Fitting a minibinder to a bacterial IPT/TIG domain

The target's only histidine stood out in a binding site made largely of small side chains such as threonine, alanine and serine. That target was an IPT/TIG domain-containing protein from a Deltaproteobacteria bacterium, and the binder was a helical protein of 94 residues. All structures and outcomes here came from computer prediction, with nothing measured at the bench.

Target sequence: MIRAGVSAMLGIASVTLASCTDDGGPRLHAATPASSVAGGMTVLTGTRLCGESGNCATAGGAVRIGLDDAVQANITMYSDTSAEIRIPTVTPVGPTSIVLTVNEKASNTLAFEILPP

Starting binder: MSEEELRRRVLEILDRYRRRADEAARESPDLAIREIRGIIEWFRDVYRDGSINRSHILRLLEYWVRAYRPRIDDPNHRLLYDFMRELRDLLRAA

In silico complex, binder last:
């Protein structure tokens, strides 16, 4: 069940109460397929991907792939519940993670794998 | 088909494949199994609040069926492929 977001806590915001409830931020459910070569594509499924307004024309969501040296993926189709992305060709092979950020709120971290060519 | 009947059949597919994915996960909890669990939860969420329409879902399912067809030698990917195809076929018929 992990509301892993609930138990994550890194940002010890002094308030700490900020995230006990729905913060209006995006949530990722899956990347489908969950693996691809660099330069390939996948579809992210989730909720509130275009932010609380749901206005995808102005939302400005950004998808980043990677743990420490994240690279930004190009979003090629973008809706409030799904985003098709192109994985940058420079993305390192191996296990990684995906985060979508919109309106300065980050999603949960989604496991993903970059396959060898 | 009525909206109520379609909903019941969608939920039945989701439940059946969730159980099959849970069984497969006990043998090999790999990324593909986490993938099917995640997308089933997504379908429940978007279906519950009506935030995506059938034509959009169908376009995604057509893409996924095509994307997974070359991967079905792997049993976990075949499970996911079967799920996607069955749901697509239901929505096409409705």
């Amino acid at each position: 069940m992990i509301r892993a977001g609930v138990s994550a806590m890194l940002g010890i915001a002094s308030v700490t109460l900020a995230s006990c409830t729905d913060d209006g931020g995006p949530r990722l459910h899956a990347a489908t397929p969950a693996s691809s070569v660099a330069g390939g594509m996948t579809v992210l499924t989730g909720t509130r991907l275009c932010g609380e307004s749901g206005n995808c024309a102005t939302a400005g969501g950004a998808v980043r792939i990677g743990l420490d040296d994240a690279v930004q993926a190009n979003i090629t189709m973008y809706s409030d519940t799904s985003a098709e992305i192109r994985i940058p060709t420079v993305t390192p092979v191996g296990p990684t993670s995906i985060v979508l950020t919109v309106n300065e709120k980050a999603s949960n971290t989604l496991a993903f794998e970059i396959l060898p060519p | 088909m009525s909206e109520e009947e379609l909903r019941r059949r969608v939920l039945e597919i989701l439940d059946r494949y969730r159980r099959r994915a849970d069984e497969a996960a006990r043998e090999s909890p790999d990324l593909a199994i986490r993938e099917i669990r995640g997308i089933i939860e997504w379908f429940r969420d978007v279906y519950r609040d009506g935030s995506i329409n059938r034509s959009h879902i169908l376009r995604l399912l057509e893409y996924w069926v095509r994307a997974y067809r070359p991967r079905i030698d792997d049993p976990n990917h075949r499970l996911l492929y079967d799920f996607m195809r069955e749901l697509r076929d239901l929505l096409r018929a409705a």

The binder laid its second and third helices against the target's strands and loops, with helix 2 meeting that histidine, His29. Each mutant was made from the best design so far, called the template, and was compared with it.

The first mutant combined Leu31 to Ile, Asp45 to Glu and Trp64 to Met. In helix 2, Leu31 had rested on the target's Ala34, Ala111, Phe112 and Glu113, while Asp45 hydrogen-bonded to His29. Trp64, in helix 3, had covered target Thr32, Val43 and Thr45 and bonded to the Thr32 backbone. The mutant ranked far worse. It had no reliable placement on the target, and the blame could not be divided among the mutations.

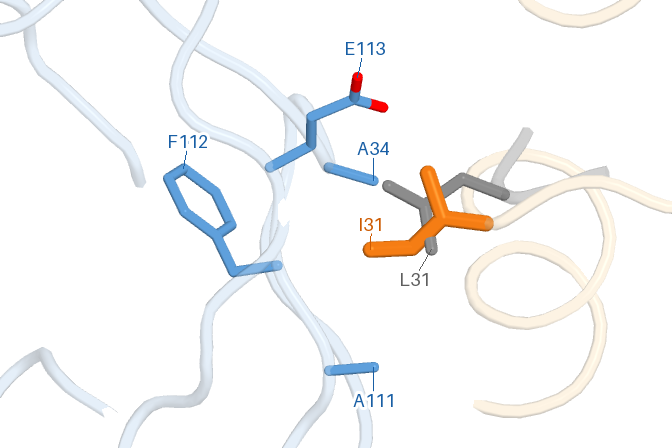
Leu31 to Ile near target Ala34, Ala111, Phe112 and Glu113, with the old side chain gray, the new one orange and the target residues blue. Throughout, dashed lines are the polar contacts of just the one model drawn; the text follows the consensus of the predictions, so the two can differ.

Glu35 to Asp shortened a helix 2 side chain that had lain along target Thr32, Pro33 and Ala34 and hydrogen-bonded to the Ala34 backbone. Predicted affinity fell. The aspartate only grazed Ala30, Ala31 and Ala34, while binder Leu31 lost target Glu113 and binder Glu41 lost His29. A charge held near these alanines without a bonding partner may have been the cost.

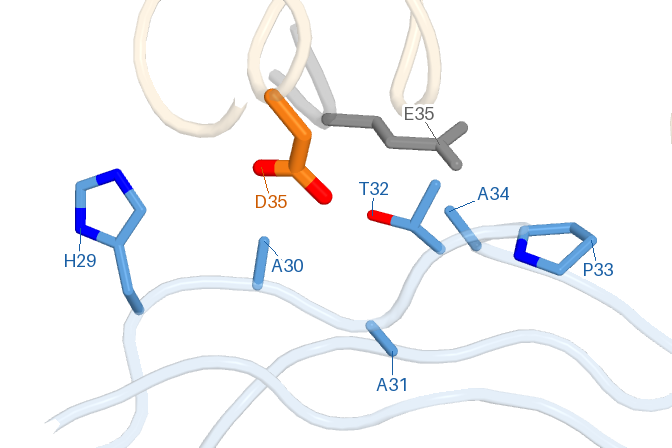
Glu35 to Asp beside the target stretch from His29 to Ala34.

Trp42 to Asn changed a helix 2 residue that had pressed against target His29, Thr45, Gly46 and Thr81, with hydrogen bonds to the backbones of the last two. This ranked far worse, and no dependable pose emerged. Asparagine can form hydrogen bonds, but probably could not replace the reach and broad face of the indole ring.

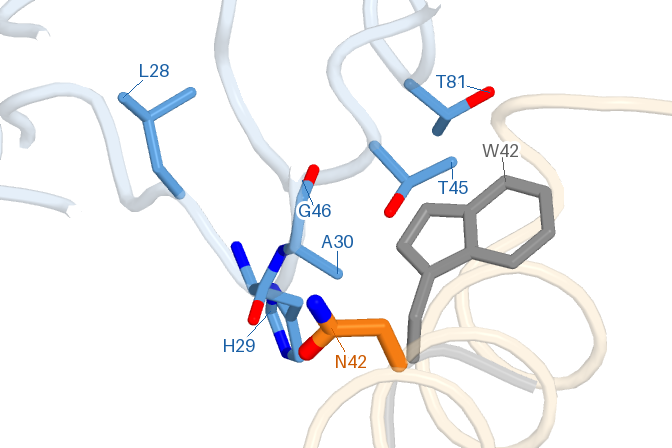
Trp42 to Asn, overlaid on the template's pose, with target His29, Thr45, Gly46 and Thr81.

Glu35 to Met was paired with Val46 to Phe, altering the helix 2 contacts with target Ala34 and Thr81, respectively. Predicted affinity dropped sharply, leaving the binder's position uncertain. The phenyl ring may have been too bulky beside Thr81, though the methionine could also have been responsible.

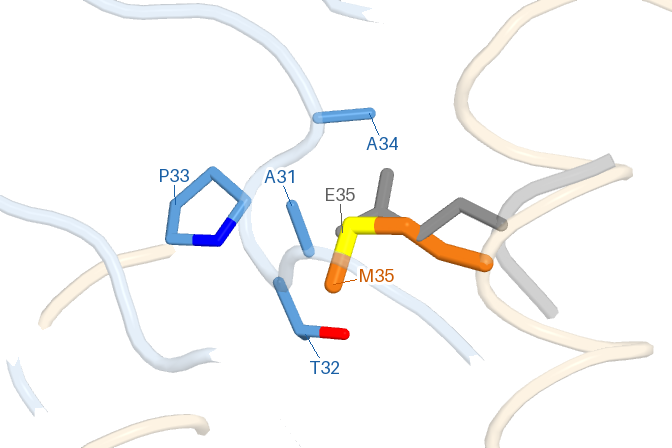
Glu35 to Met, overlaid on the template's pose, with target Ala31 through Ala34.

Ser51 to Lys fell in a binder loop, where the serine had just brushed target Thr81. It ranked better and became the template. The lysine also only brushed Thr81, so the contacts did not explain the gain, although a positive charge might have suited the neighboring target residue, Asp80.

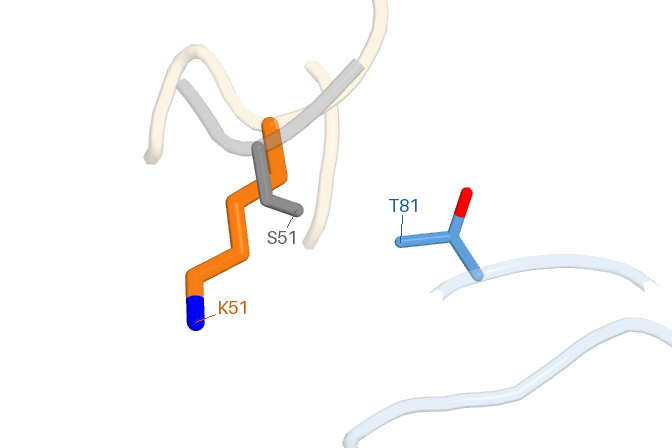
Ser51 to Lys next to target Thr81.

Next came Glu35 to Gly, Tyr63 to Met and Arg71 to Trp. All three original residues had touched target Pro33, and from helix 3, Tyr63 also met Val43 while Arg71 hydrogen-bonded to Ser35. The combination ranked far worse and could not be placed with confidence. Glycine tends to loosen helices, and losing the ring or the arginine's bonds could have added to the damage.

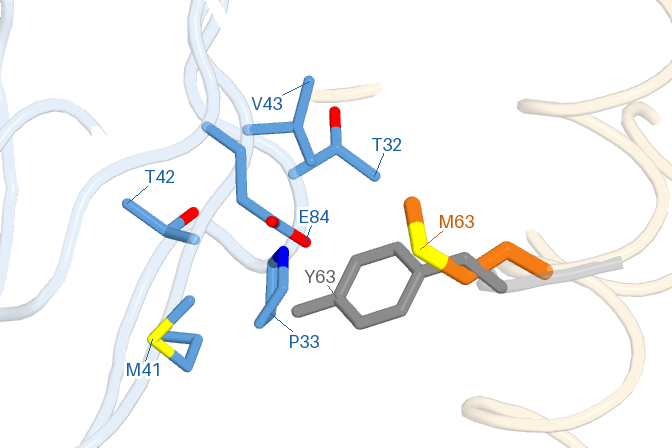
Tyr63 to Met among target residues including Thr32, Pro33 and Val43.

Ala67 to Ile enlarged a helix 3 residue that had been in faint contact with target Pro33. Predicted affinity fell steeply. With no trustworthy pose to inspect, a plausible reading was that the branched side chain needed more room than the gap allowed.

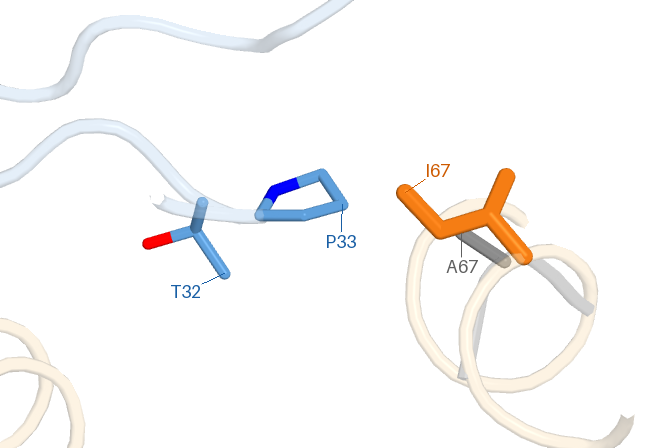
Ala67 to Ile, overlaid on the template's pose, with target Thr32 and Pro33.

Leu60 to Pro replaced a helix 3 side chain that had leaned on target Val43. The result ranked far worse, without a settled binding position. Proline lacks the backbone NH that a helix relies on, so it probably distorted the helix as well as removing a hydrophobic contact.

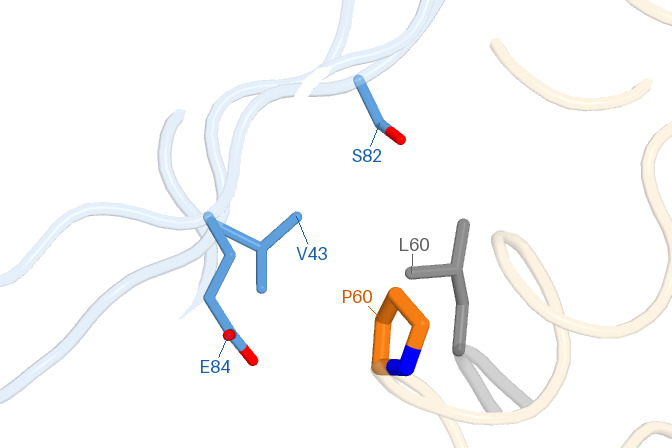
Leu60 to Pro with target Val43, Ser82 and Glu84.

Glu35 to Leu and Val46 to Ala revisited the residues that had bonded to target Ala34 and rested on Thr81. There was a large fall in predicted affinity, and the modelled complex was unreliable. Alanine may have left a gap over Thr81, or leucine may have fitted poorly near Ala34.

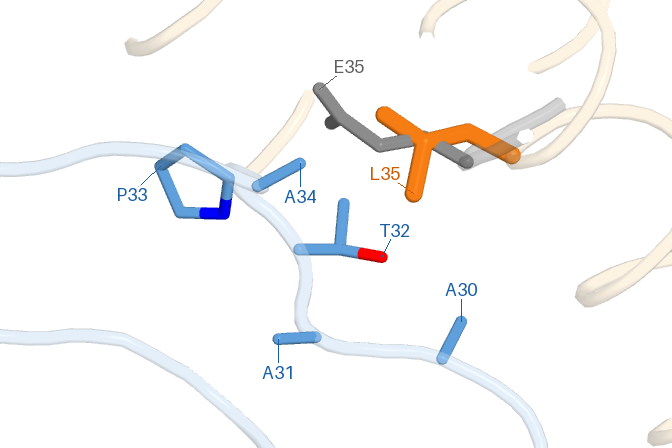
Glu35 to Leu alongside target Ala30 through Ala34.

Another mutant joined Trp42 to Leu, Val46 to Leu and Ala67 to Val. Trp42 and Val46 had shared target Thr81, and Ala67 had sat close to Pro33. It ranked far worse and yielded no convincing pose. Removing the indole and crowding position 67 were both suspects, given the earlier single mutants.

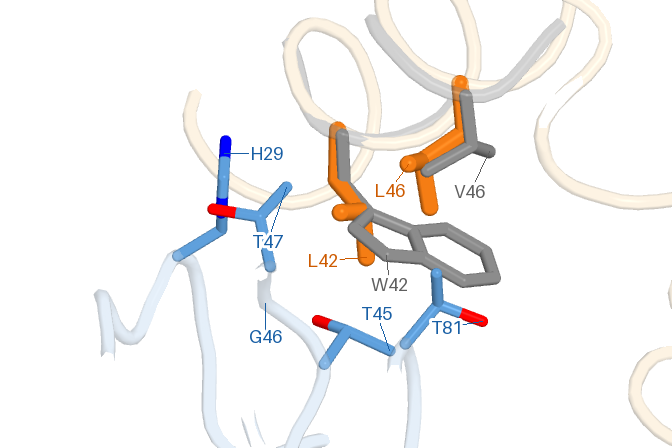
Trp42 to Leu and Val46 to Leu, overlaid on the template's pose, with target His29, Thr45, Gly46 and Thr81.

Glu35 to Ala, Tyr63 to Phe and Trp64 to Phe were then made together. Glu35 and Trp64 had hydrogen-bonded to the target backbone at Ala34 and Thr32, respectively, and Tyr63 had lain on Pro33 and Val43. Predicted affinity rose sharply, and all three mutations entered the template.

Both of those hydrogen bonds were gone, and Ala35 only skimmed the target's Ala30, Ala31 and Ala34. Phe63 kept Pro33 and Val43, Phe64 kept Thr32 and Val43, and binder Tyr68 gained a hydrogen bond to the Ala34 backbone. Smaller, less polar side chains may have let the helices settle more comfortably on this uncharged patch, but no single mutation could be credited.

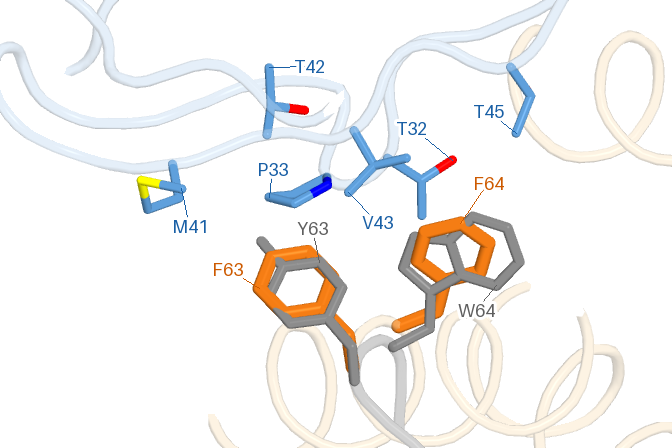
Tyr63 to Phe and Trp64 to Phe with target Thr32, Pro33, Val43 and Thr45.

Trp42 to His came with Arg71 to Ile. The tryptophan had spanned target His29 and Thr81, and the arginine had engaged Pro33 and Ser35. The pair ranked far worse, with the binder's placement in doubt. Histidine's smaller ring probably covered too little, and isoleucine had no polar group to offer Ser35.

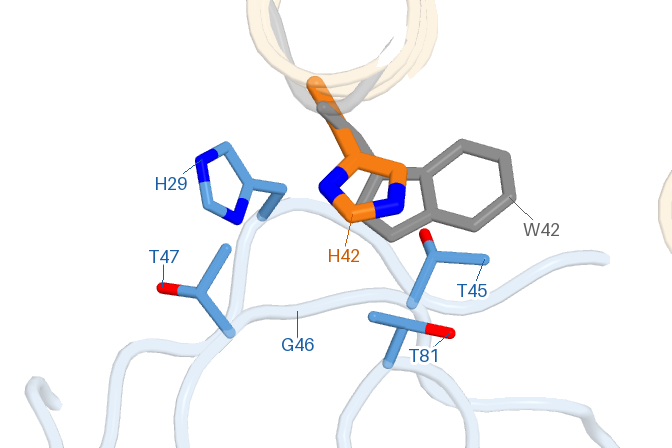
Trp42 to His, overlaid on the template's pose, with target His29, Thr45, Gly46 and Thr81.

Arg71 to Asn, made alone, changed the residue that had lain against target Pro33 and bonded to both the backbone and side chain of Ser35. Predicted affinity fell. Asparagine made no lasting target contact, and binder Phe63 lost Pro33, although Leu60 picked up target Ser82. The new side chain was polar but apparently too short to reach the loop.

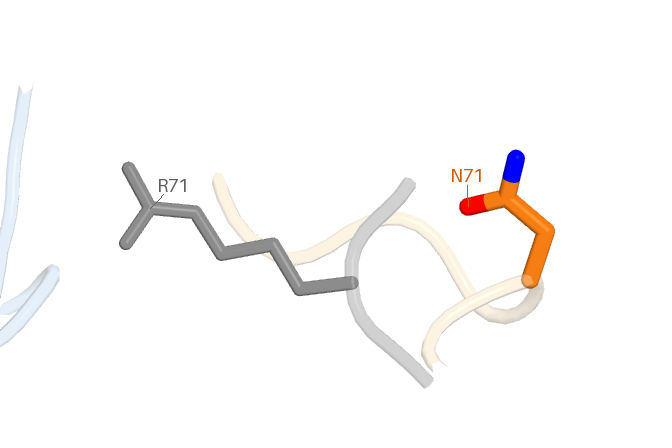
Arg71 to Asn, with the old binder overlaid on the new pose and no target residue near enough to draw.

Ala35 to Gln, Glu41 to Lys and Phe63 to Leu followed. Ala35 had lightly touched the target's alanines, Glu41 had grazed His29, and Phe63 had covered Pro33 and Val43. This mutant ranked far worse. Gln35 now rested on Ala34, Lys41 on His29 and binder Ile39 on Ala30, but Leu63 had no consistent contact. The added contacts on helix 2 perhaps could not make up for the missing ring on helix 3.

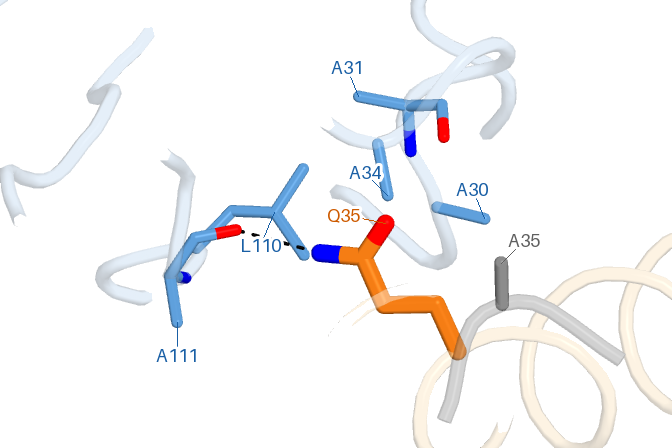
Ala35 to Gln with target Ala30, Ala31, Ala34, Leu110 and Ala111.

Trp42 to Leu was combined with Lys51 to Gln and His56 to Leu. In the template, Trp42 still lay by target His29, Lys51 now formed a salt bridge with Asp80 and rested on Thr81, and His56 touched Met77 and hydrogen-bonded to Ser82. Predicted affinity fell a long way, and no clear pose remained. Each mutation removed a group used in a polar interaction, so any of them could have contributed.

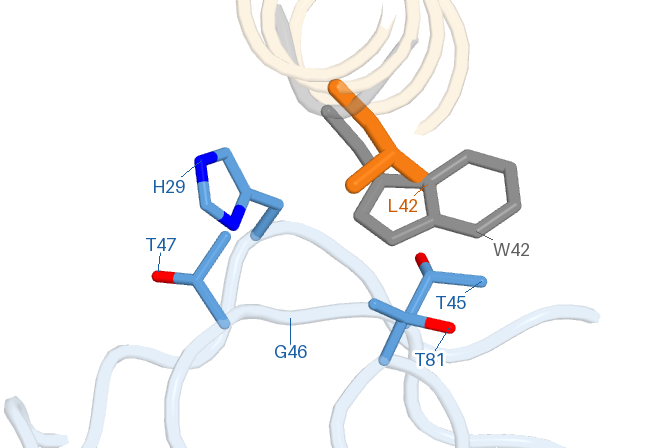
Trp42 to Leu, overlaid on the template's pose, with target His29, Thr45, Gly46 and Thr81.

Asp22 to Glu and Val46 to Ile changed a helix 1 residue with no regular target contact and a helix 2 residue lying on target Thr81. The mutant ranked better, and both mutations were carried forward. Glu22 likewise made no regular contact, and Ile46 stayed on Thr81. Isoleucine's extra carbon may have filled that spot more snugly, or glutamate may have steadied its helix, but the contacts did not distinguish the two.

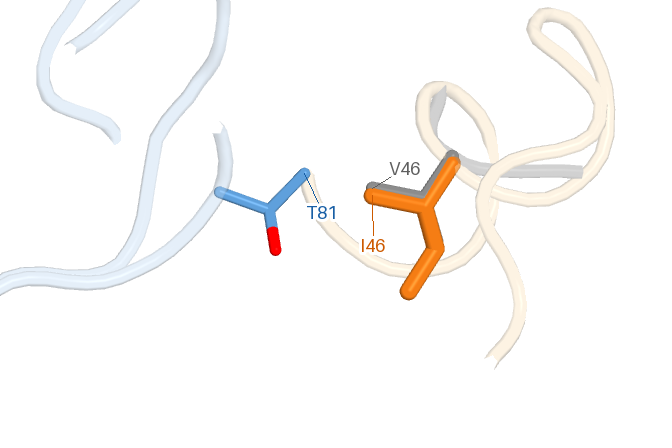
Val46 to Ile beside target Thr81.

Leu31 to Met, Trp42 to Tyr and Leu60 to Phe altered three separate contacts. Leu31 had lain on target Ala111 through Glu113, Trp42 had bonded to Gly46 and Thr81, and Leu60 had met Val43. The design ranked far worse and lacked a credible pose. Tyrosine may not have reproduced the indole's geometry, though either leucine replacement could also have hurt.

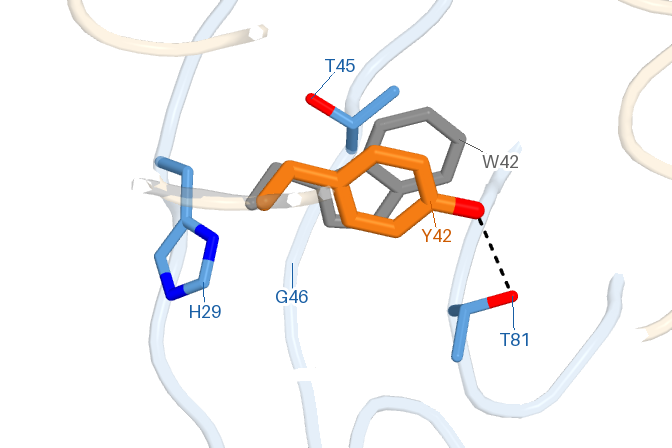
Trp42 to Tyr with target His29, Thr45, Gly46 and Thr81.

The best design overall carried Asp22 to Glu, Glu35 to Ala, Val46 to Ile, Ser51 to Lys, Tyr63 to Phe and Trp64 to Phe. It ranked far better than the start, and its interface was predicted with confidence.

Final binder: MSEEELRRRVLEILDRYRRRAEEAARESPDLAIRAIRGIIEWFRDIYRDGKINRSHILRLLEFFVRAYRPRIDDPNHRLLYDFMRELRDLLRAA

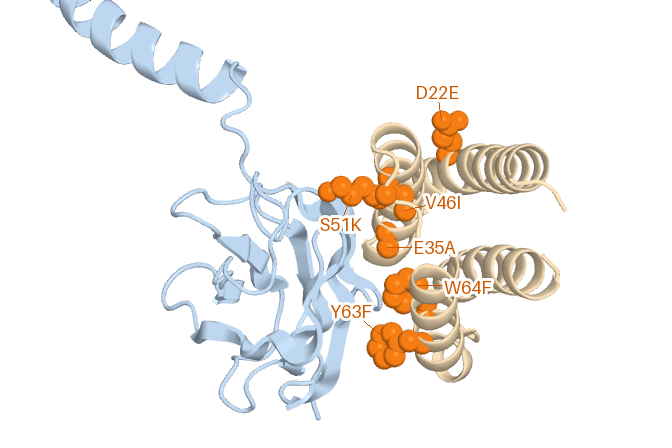
The whole final complex, with the target pale blue, the binder pale orange and the side chains that differ from the start as orange spheres.

On helix 2, the predictions favored a tryptophan at position 42, covering target His29 and Thr45 and bonding to the backbone at Gly46 and Thr81. Every mutant without it ranked far worse, although only asparagine was tested alone. The favored design also had a medium, branched side chain at 46 against target Thr81 and a loop lysine at 51 near Asp80. Binder Leu31, Asp45 and His56 met the Phe112 strand, His29 and Ser82, respectively, but were never changed individually.

On helix 3, the predictions favored hydrophobic cover for target Thr32, Pro33 and Val43, supplied by Leu60, Tyr68 and phenylalanines at 63 and 64, the latter pair arriving together with a small alanine at 35. They also preferred a small residue at 67 and a long hydrogen-bond donor at 71 to reach target Ser35. They argued against proline at 60, branched bulk at 67, a short side chain at 71, aspartate at 35 and giving up the tryptophan at 42.